A minibinder against a thermonuclease family protein from Nitrospina

A phenylalanine in a loop between two strands was the landmark of the site on the target, a thermonuclease family protein from Nitrospina. All structures and binding effects here were computed rather than measured, and may be mistaken.

Target sequence: MPSNKSKQVMNKMKRELTAENKPRVVEPYQYWARVKRVVDGDTIELDVDVGFKVTFRERFRLLGVDTPEVYGVKRTSAEYKRGKAASDFVKKKIPVGSWVEVKVYSDKREKYGRWLCEIFVDGKSLNETLVKQGFAQEYMI

Starting binder, 76 residues: QEEKEVEQFFAMMEELAEKGKTMTIDEVVEYLKKEGISPDALKAIEKYVKSKKMGPFAQHFFTQLIKRLEKRYKKQ

Predicted complex (target, then binder):
């Protein structure tokens, strides 16, 4: 899977270099990525496949999702327990080392400098699943 | 020509992909430094990356790659 996507990205770039008529790029913001670490329920570290058998590691926030905090809260609190449950659910759905499809959104110059994404597992949005199953609240950006 | 420099860069990236295992950005930097990519080529690539409508994450990657090549190449 990753090697086929890498080839497609390269072919696109080659066409752009040589063609007088530039074709429209379809779905330029989707990538394969390998899960490096689940930081918490809405924050995932991914090794994004950028083609050429190269991965580029970045931290992503799940677009439109807000999970309870697990950092800076007492571990006995209801908030921590809910945040832990959300994080554990995410770890089960996207285990470290697994490949996922990621739709990447540009969030330029936000105060955190984080990238935003929607993660898909077997064609289903993890972002949507977290909200539907009560692990996260919908968050408008 | 700038276009030829850009084509050579991506051909080098393609050649690397055909011979290597999955690499991190730092490993790519070390390879390209050993291949002797010139400051003029880096300028041409940077101009190309900035002028093209590639996805924002792909642009981010190439921008970071170029910055690391420039930093390590010029500051040493």
């Amino acid at each position: 899977m990753p090697s086929n996507k890498s080839k497609q990205v390269m072919n696109k770039m080659k066409r752009e270099l040589t063609a007088e008529n530039k074709p429209r790029v379809v779905e330029p913001y989707q990538y394969w990525a390998r899960v490096k670490r689940v930081v918490d329920g809405d924050t995932i570290e991914l090794d994004v496949d950028v083609g050429f058998k190269v991965t580029f590691r970045e931290r992503f926030r799940l677009l439109g999702v807000d999970t309870p905090e697990v950092y800076g809260v007492k571990r006995t609190s209801a908030e921590y327990k809910r945040g832990k449950a959300a994080s554990d659910f995410v770890k089960k759905k996207i285990p470290v080392g697994s490949w996922v499809e990621v739709k990447v959104y540009s969030d330029k110059r936000e105060k955190y400098g984080r990238w935003l994404c929607e993660i898909f597992v077997d064609g289903k949005s993890l972002n949507e699943t977290l909200v539907k199953q009560g692990f996260a609240q919908e968050y408008m950006i | 020509q700038e276009e030829k420099e850009v084509e050579q860069f991506f051909a080098m990236m393609e050649e690397l992909a055909e011979k290597g295992k999955t690499m991190t950005i730092d490993e790519v930097v070390e390879y390209l430094k050993k291949e002797g990519i010139s400051p003029d080529a880096l300028k041409a690539i940077e101009k190309y990356v900035k002028s093209k409508k590639m996805g924002p994450f792909a642009q981010h990657f190439f921008t970071q790659l170029i910055k690391r090549l420039e930093k390590r190449y010029k500051k040493q």

That phenylalanine, target F52, lay against F10, M13 and A17 of binder helix 1. Binder M23 paired its backbone with target K53 and T55, while helix 4 laid F57, H60 and F61 across the target's strands. Each design was made from the template, the best binder so far.

1. Checked in silico, K52V looked like a wash. Neither lysine nor valine at this binder loop position kept hold of the target, and the template stayed as it was.

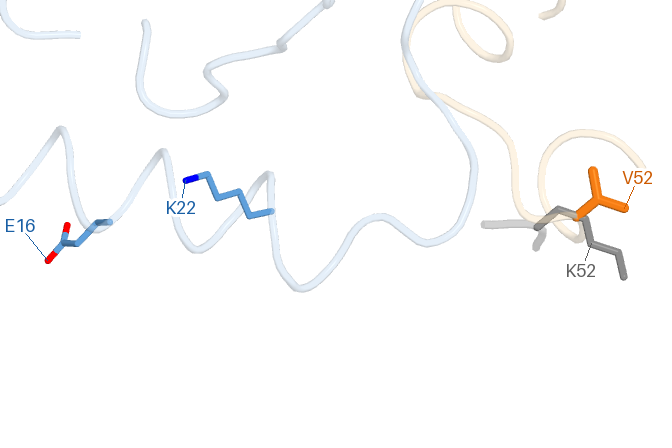
K52V near target E16 and K22, with the old side chain gray, the new one orange and target residues blue. In every panel, a dashed line is a polar contact in that particular model; the text follows the consensus of the predictions, so the two can differ.

2. The A58R variant was predicted to bind the target better. Alanine in helix 4 had offered only a backbone hydrogen bond to target Y31. Arginine kept it and also bonded to the backbone of target V50, and the pose shifted. The reach of its long hydrogen-bonding side chain probably explained the gain. A58R entered the template.

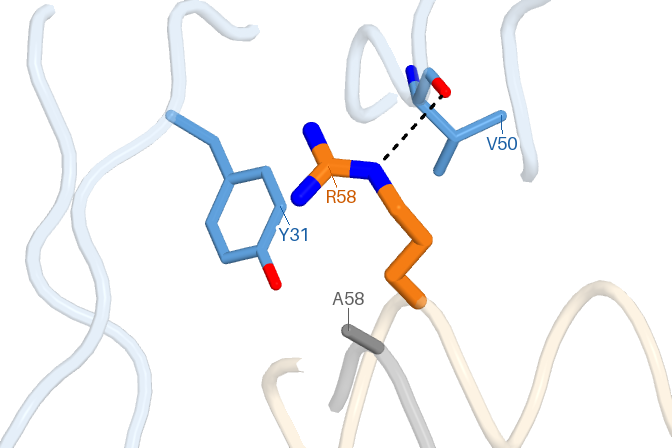
A58R with target Y31 and V50.

3. Modelled engagement of the target by the E7D/R68K variant persisted about unchanged. In the template's pose, position 7 of helix 1 had no lasting contact, and aspartate found none. In helix 4, position 68 gave up a graze with target F56, while binder R58 settled against target Y31. Neither swap was kept.

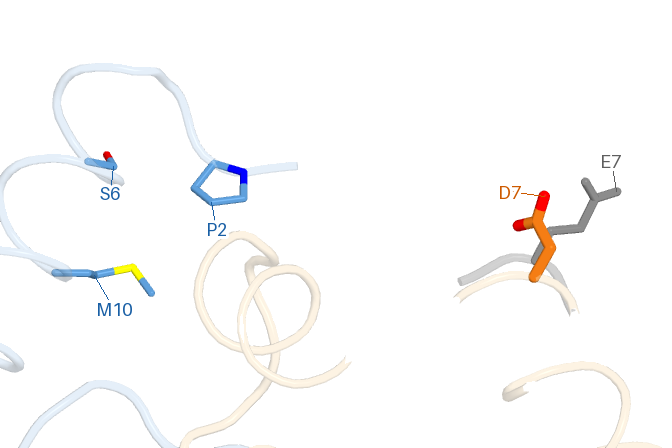
E7D with target P2, S6 and M10.

4. In this binder, K19Q did not appreciably alter predicted binding. This helix 1 position stood clear of the target with or without its charge, and the swap was dropped.

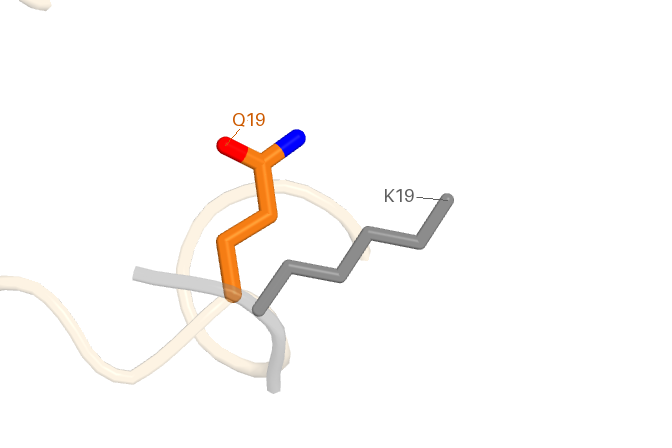
K19Q, with no target residue near enough to draw.

5. For predicted binding, M13R with E14R was severely detrimental. Both original helix 1 residues had rested on target F52, whereas neither arginine held on to the target. Binder A17 also left F52, and binder R58 lost its backbone bond to target Y31, although binder T22 gained contact with target K53 and V54. Adjacent positive charges may have suited the nonpolar patch around the ring poorly, but the blame could not be divided. Both swaps were discarded.

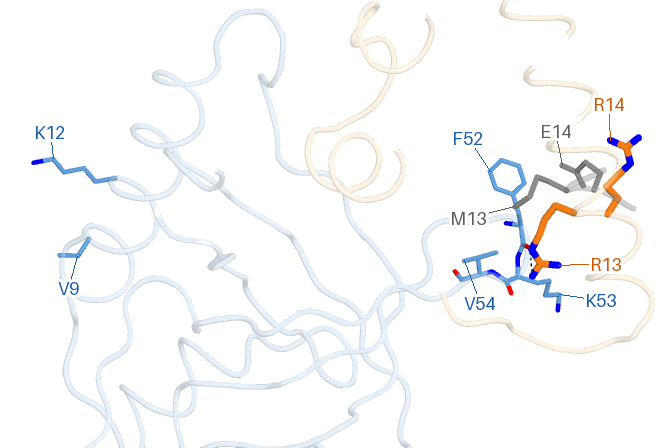
M13R and E14R with target V9, K12, F52, K53 and V54.

6. With F62L, the prediction was that binding would be compromised. The helix 4 phenylalanine had only brushed target F52, and leucine lost even that. So faint a contact hardly explained the drop, though the ring may also have supported the binder's own packing. The template kept F62.

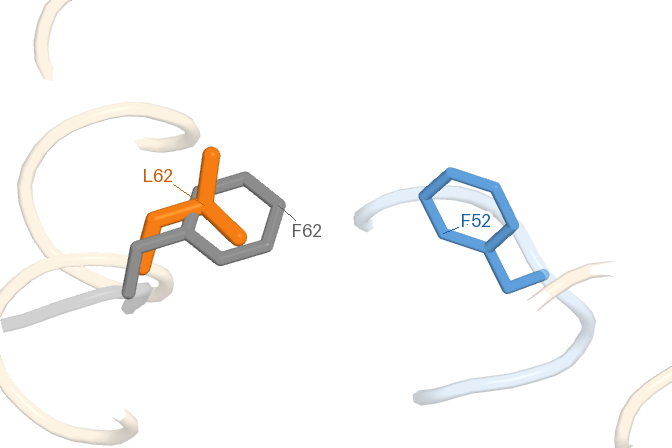
F62L with target F52.

7. Checked in silico, M23T with H60Y looked like an upgrade. Threonine in the binder loop preserved the pairing with target K53 and T55, which ran through the backbone. In helix 4, tyrosine lay against target F56 and W115 as histidine had, but exchanged packing and a hydrogen bond with target E58 for the same with target R109. Binder T22 also came to rest on target T55. The larger ring may have fitted its aromatic neighbours better, though neither swap was tested alone. Both joined the template.

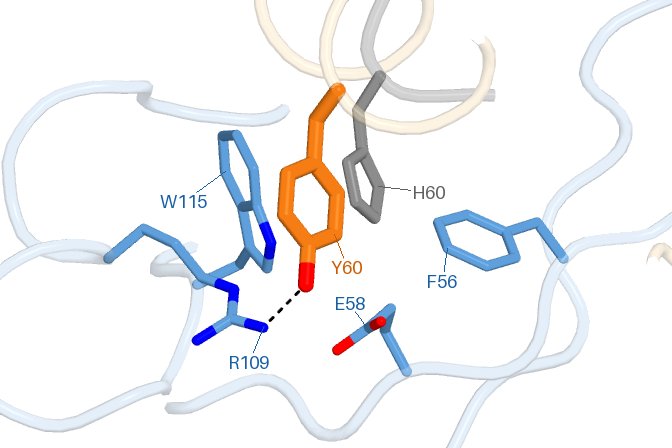
H60Y with target F56, E58, R109 and W115.

8. The F10A/F62W variant was predicted to bind far worse. Alanine in helix 1 still touched target F52, and tryptophan in helix 4 lay against target V50 and F52, bonding to the V50 backbone. However, the pose moved. Binder F9, M13 and M54 found new contacts, while binder E14 and A17 came off target F52 and binder T22 off target T55. Removing bulk on one helix and adding it on another may have distorted the fit around F52. Neither swap was carried forward.

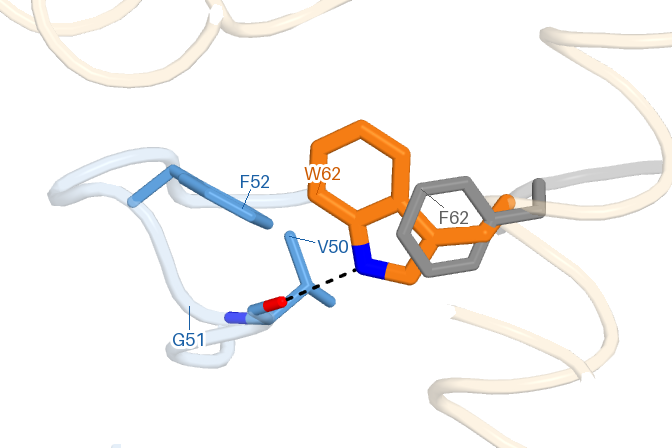
F62W with target V50, G51 and F52.

9. Computed engagement of the target by the P56N variant intensified. Proline at the start of helix 4 had touched only target Y29. Asparagine also reached target V104 and W115, bonded to the V104 backbone, and bonded to target Y31 through both side chain and backbone. Binder F57 gained a backbone bond to Y31 too, and binder F62 closed on target F52. Proline cannot donate hydrogen bonds, so asparagine probably satisfied polar groups that it had left unused. The template took P56N.

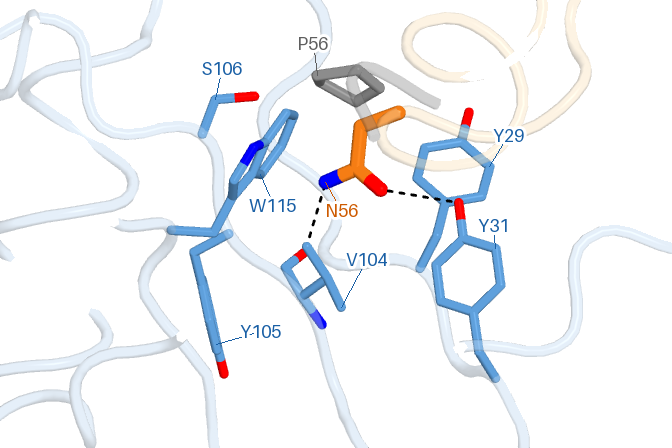
P56N with target Y29, Y31, V104, Y105, S106 and W115.

10. In this binder, M13E sharply reduced predicted binding. Glutamate in helix 1 still lay against target F52, but binder G20 lost its backbone bond to target K53, and binder Q64 left target F56. Burying a charge against an aromatic ring was probably costly, a reading consistent with the earlier design containing M13R. Methionine stayed.

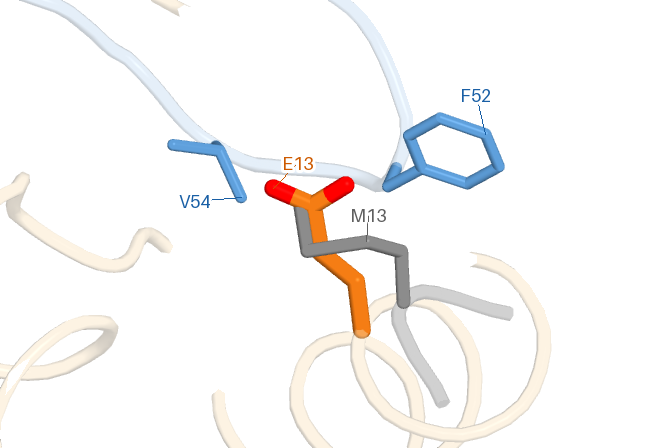
M13E with target F52 and V54.

11. For binding to the target, E18K was computed to be neutral. Neither residue at this helix 1 position engaged the target, so the charge reversal apparently had little to act on. It was not adopted.

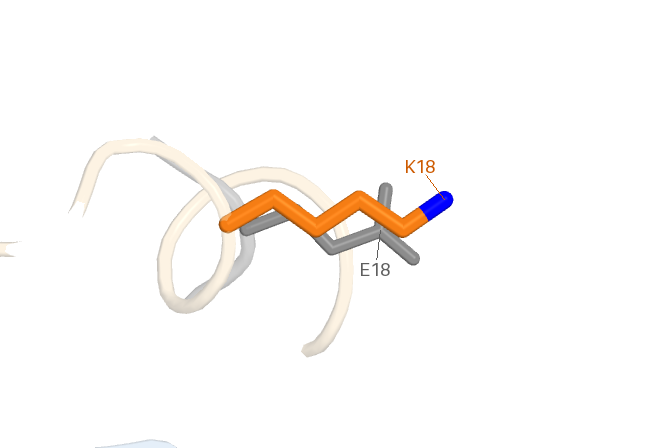
E18K, with no target residue within drawing range.

12. With T22S and G55S, binding was expected to be badly compromised. Both sat in binder loops. Position 22 traded packing against target T55 for a bond to the backbone of target K53. Glycine 55 had skimmed target Y29 and Y31, whereas serine pressed on Y29 and bonded to Y31. Meanwhile, binder N56 lost its Y29 contact and its backbone bond to Y31, and binder G20 let go of target K53. Serine 55 may have displaced a better-placed neighbour, but its effect was not isolated. Both swaps were rejected.

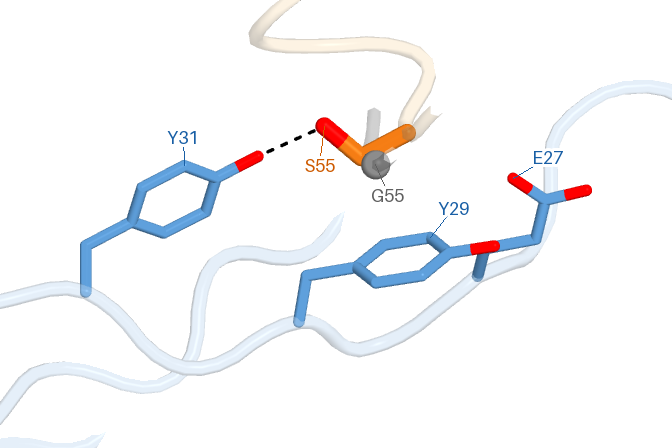
G55S with target E27, Y29 and Y31.

13. Checked in silico, I25V looked like a downgrade. Both side chains reached from helix 2 to target F56, but valine, a carbon smaller, probably covered the ring less fully. The bond from binder G20 to target K53 also disappeared. The template retained I25.

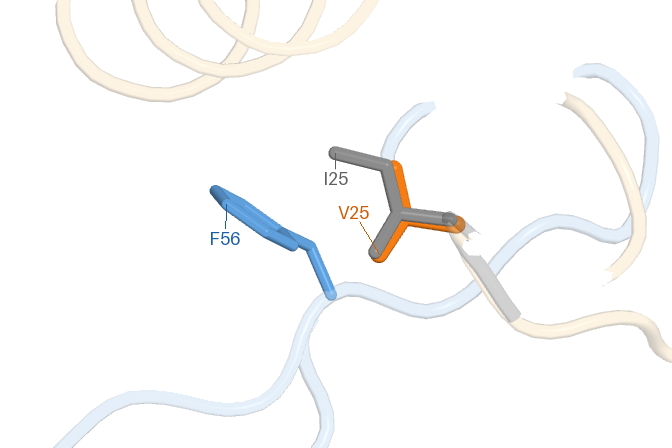
I25V with target F56.

14. The E14K variant was predicted to bind about equally well. Lysine in helix 1 leaned on target F52 as glutamate had, suggesting that the contact relied on the side chain's hydrocarbon stem more than its charge. The template was unchanged.

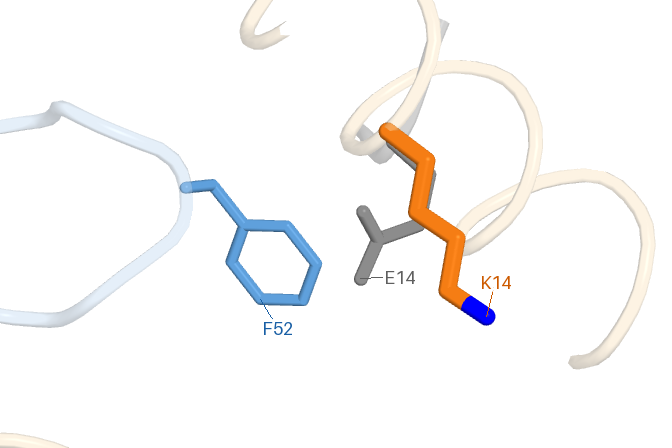
E14K with target F52.

15. Modelled engagement by the Y73L variant held roughly steady. Neither residue at this late helix 4 position had a stable target contact. Binder G20 lost its bond to target K53 here too, so that loss alone was unlikely to explain the earlier setbacks. The swap was left out.

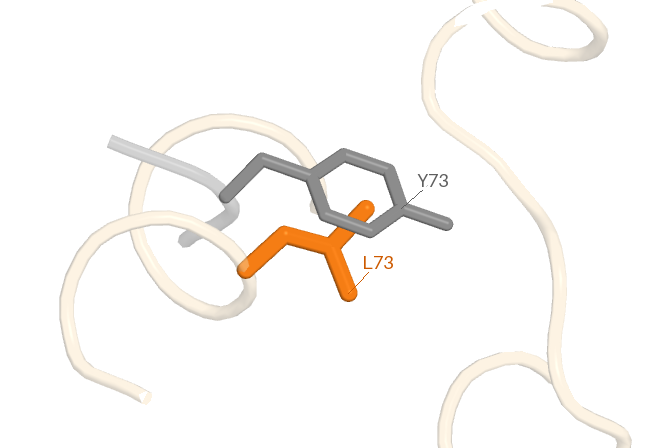
Y73L, with no target residue close enough to show.

16. In this binder, A17D reduced predicted binding. Aspartate in helix 1 kept alanine's contacts with target F52 and K53 and added a salt bridge to K53. However, binder F62 parted from F52, and binder G20 from K53. The bridge probably did not repay the cost of crowding a carboxylate beside the ring. Alanine remained in the template.

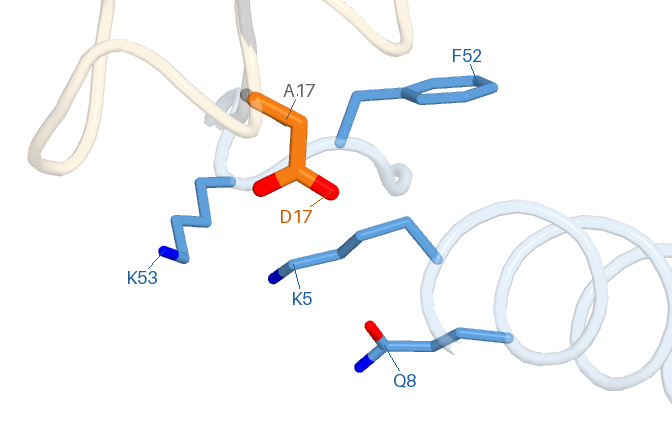
A17D, with the old binder laid onto the new pose, beside target K5, Q8, F52 and K53.

17. For predicted binding, the binder swap K53E was neutral. The loop lysine had grazed target E27 and Y29, and glutamate formed a hydrogen bond to Y29. That bond may have been worth little more than one to water. The swap was not kept.

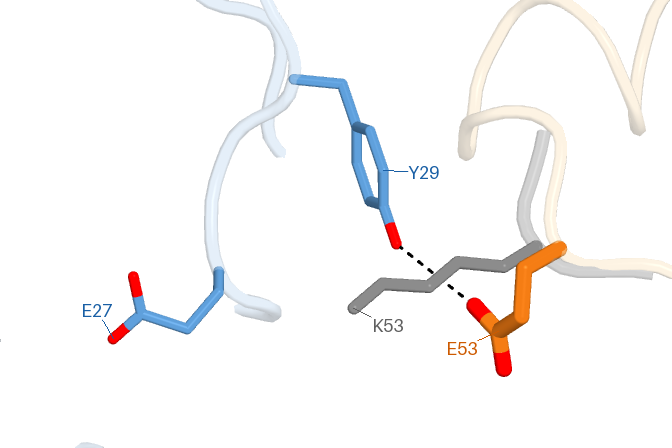
Binder K53E with target E27 and Y29.

The best design overall was design 9, carrying M23T, P56N, A58R and H60Y. It was predicted to bind far better than the starting binder, and its interface was modelled with confidence.

Final sequence: QEEKEVEQFFAMMEELAEKGKTTTIDEVVEYLKKEGISPDALKAIEKYVKSKKMGNFRQYFFTQLIKRLEKRYKKQ

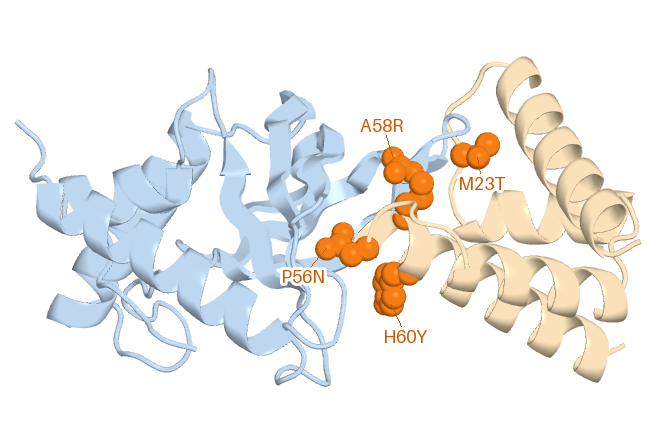
The final complex, with the target pale blue, the binder pale orange and side chains that differ from the start as orange spheres.

Around target F52, the predictions favored a largely nonpolar cradle of binder F10, M13, A17 and F62, with either glutamate or lysine tolerated at position 14. On the target's strands, the favored design spread binder F57 across a patch that included target Y31, V48, F60 and W115, with binder F61, I25 and V28 covering the area around target V54 and F56. Binder Y60 lay against target F56 and W115, and its hydrogen bond went to target E58 in the final model.

The favored polar contacts often involved backbone: binder T23 paired with target K53 and T55, while binder N56 and R58 held target Y31 and bonded to the backbones of target V104 and V50, respectively. The predictions disfavored charge at binder position 13, aspartate at 17, smaller side chains at 25 and 62, and the pairs F10A/F62W and T22S/G55S. New hydrogen bonds or salt bridges brought no predicted benefit in the designs where the surrounding packing was disrupted.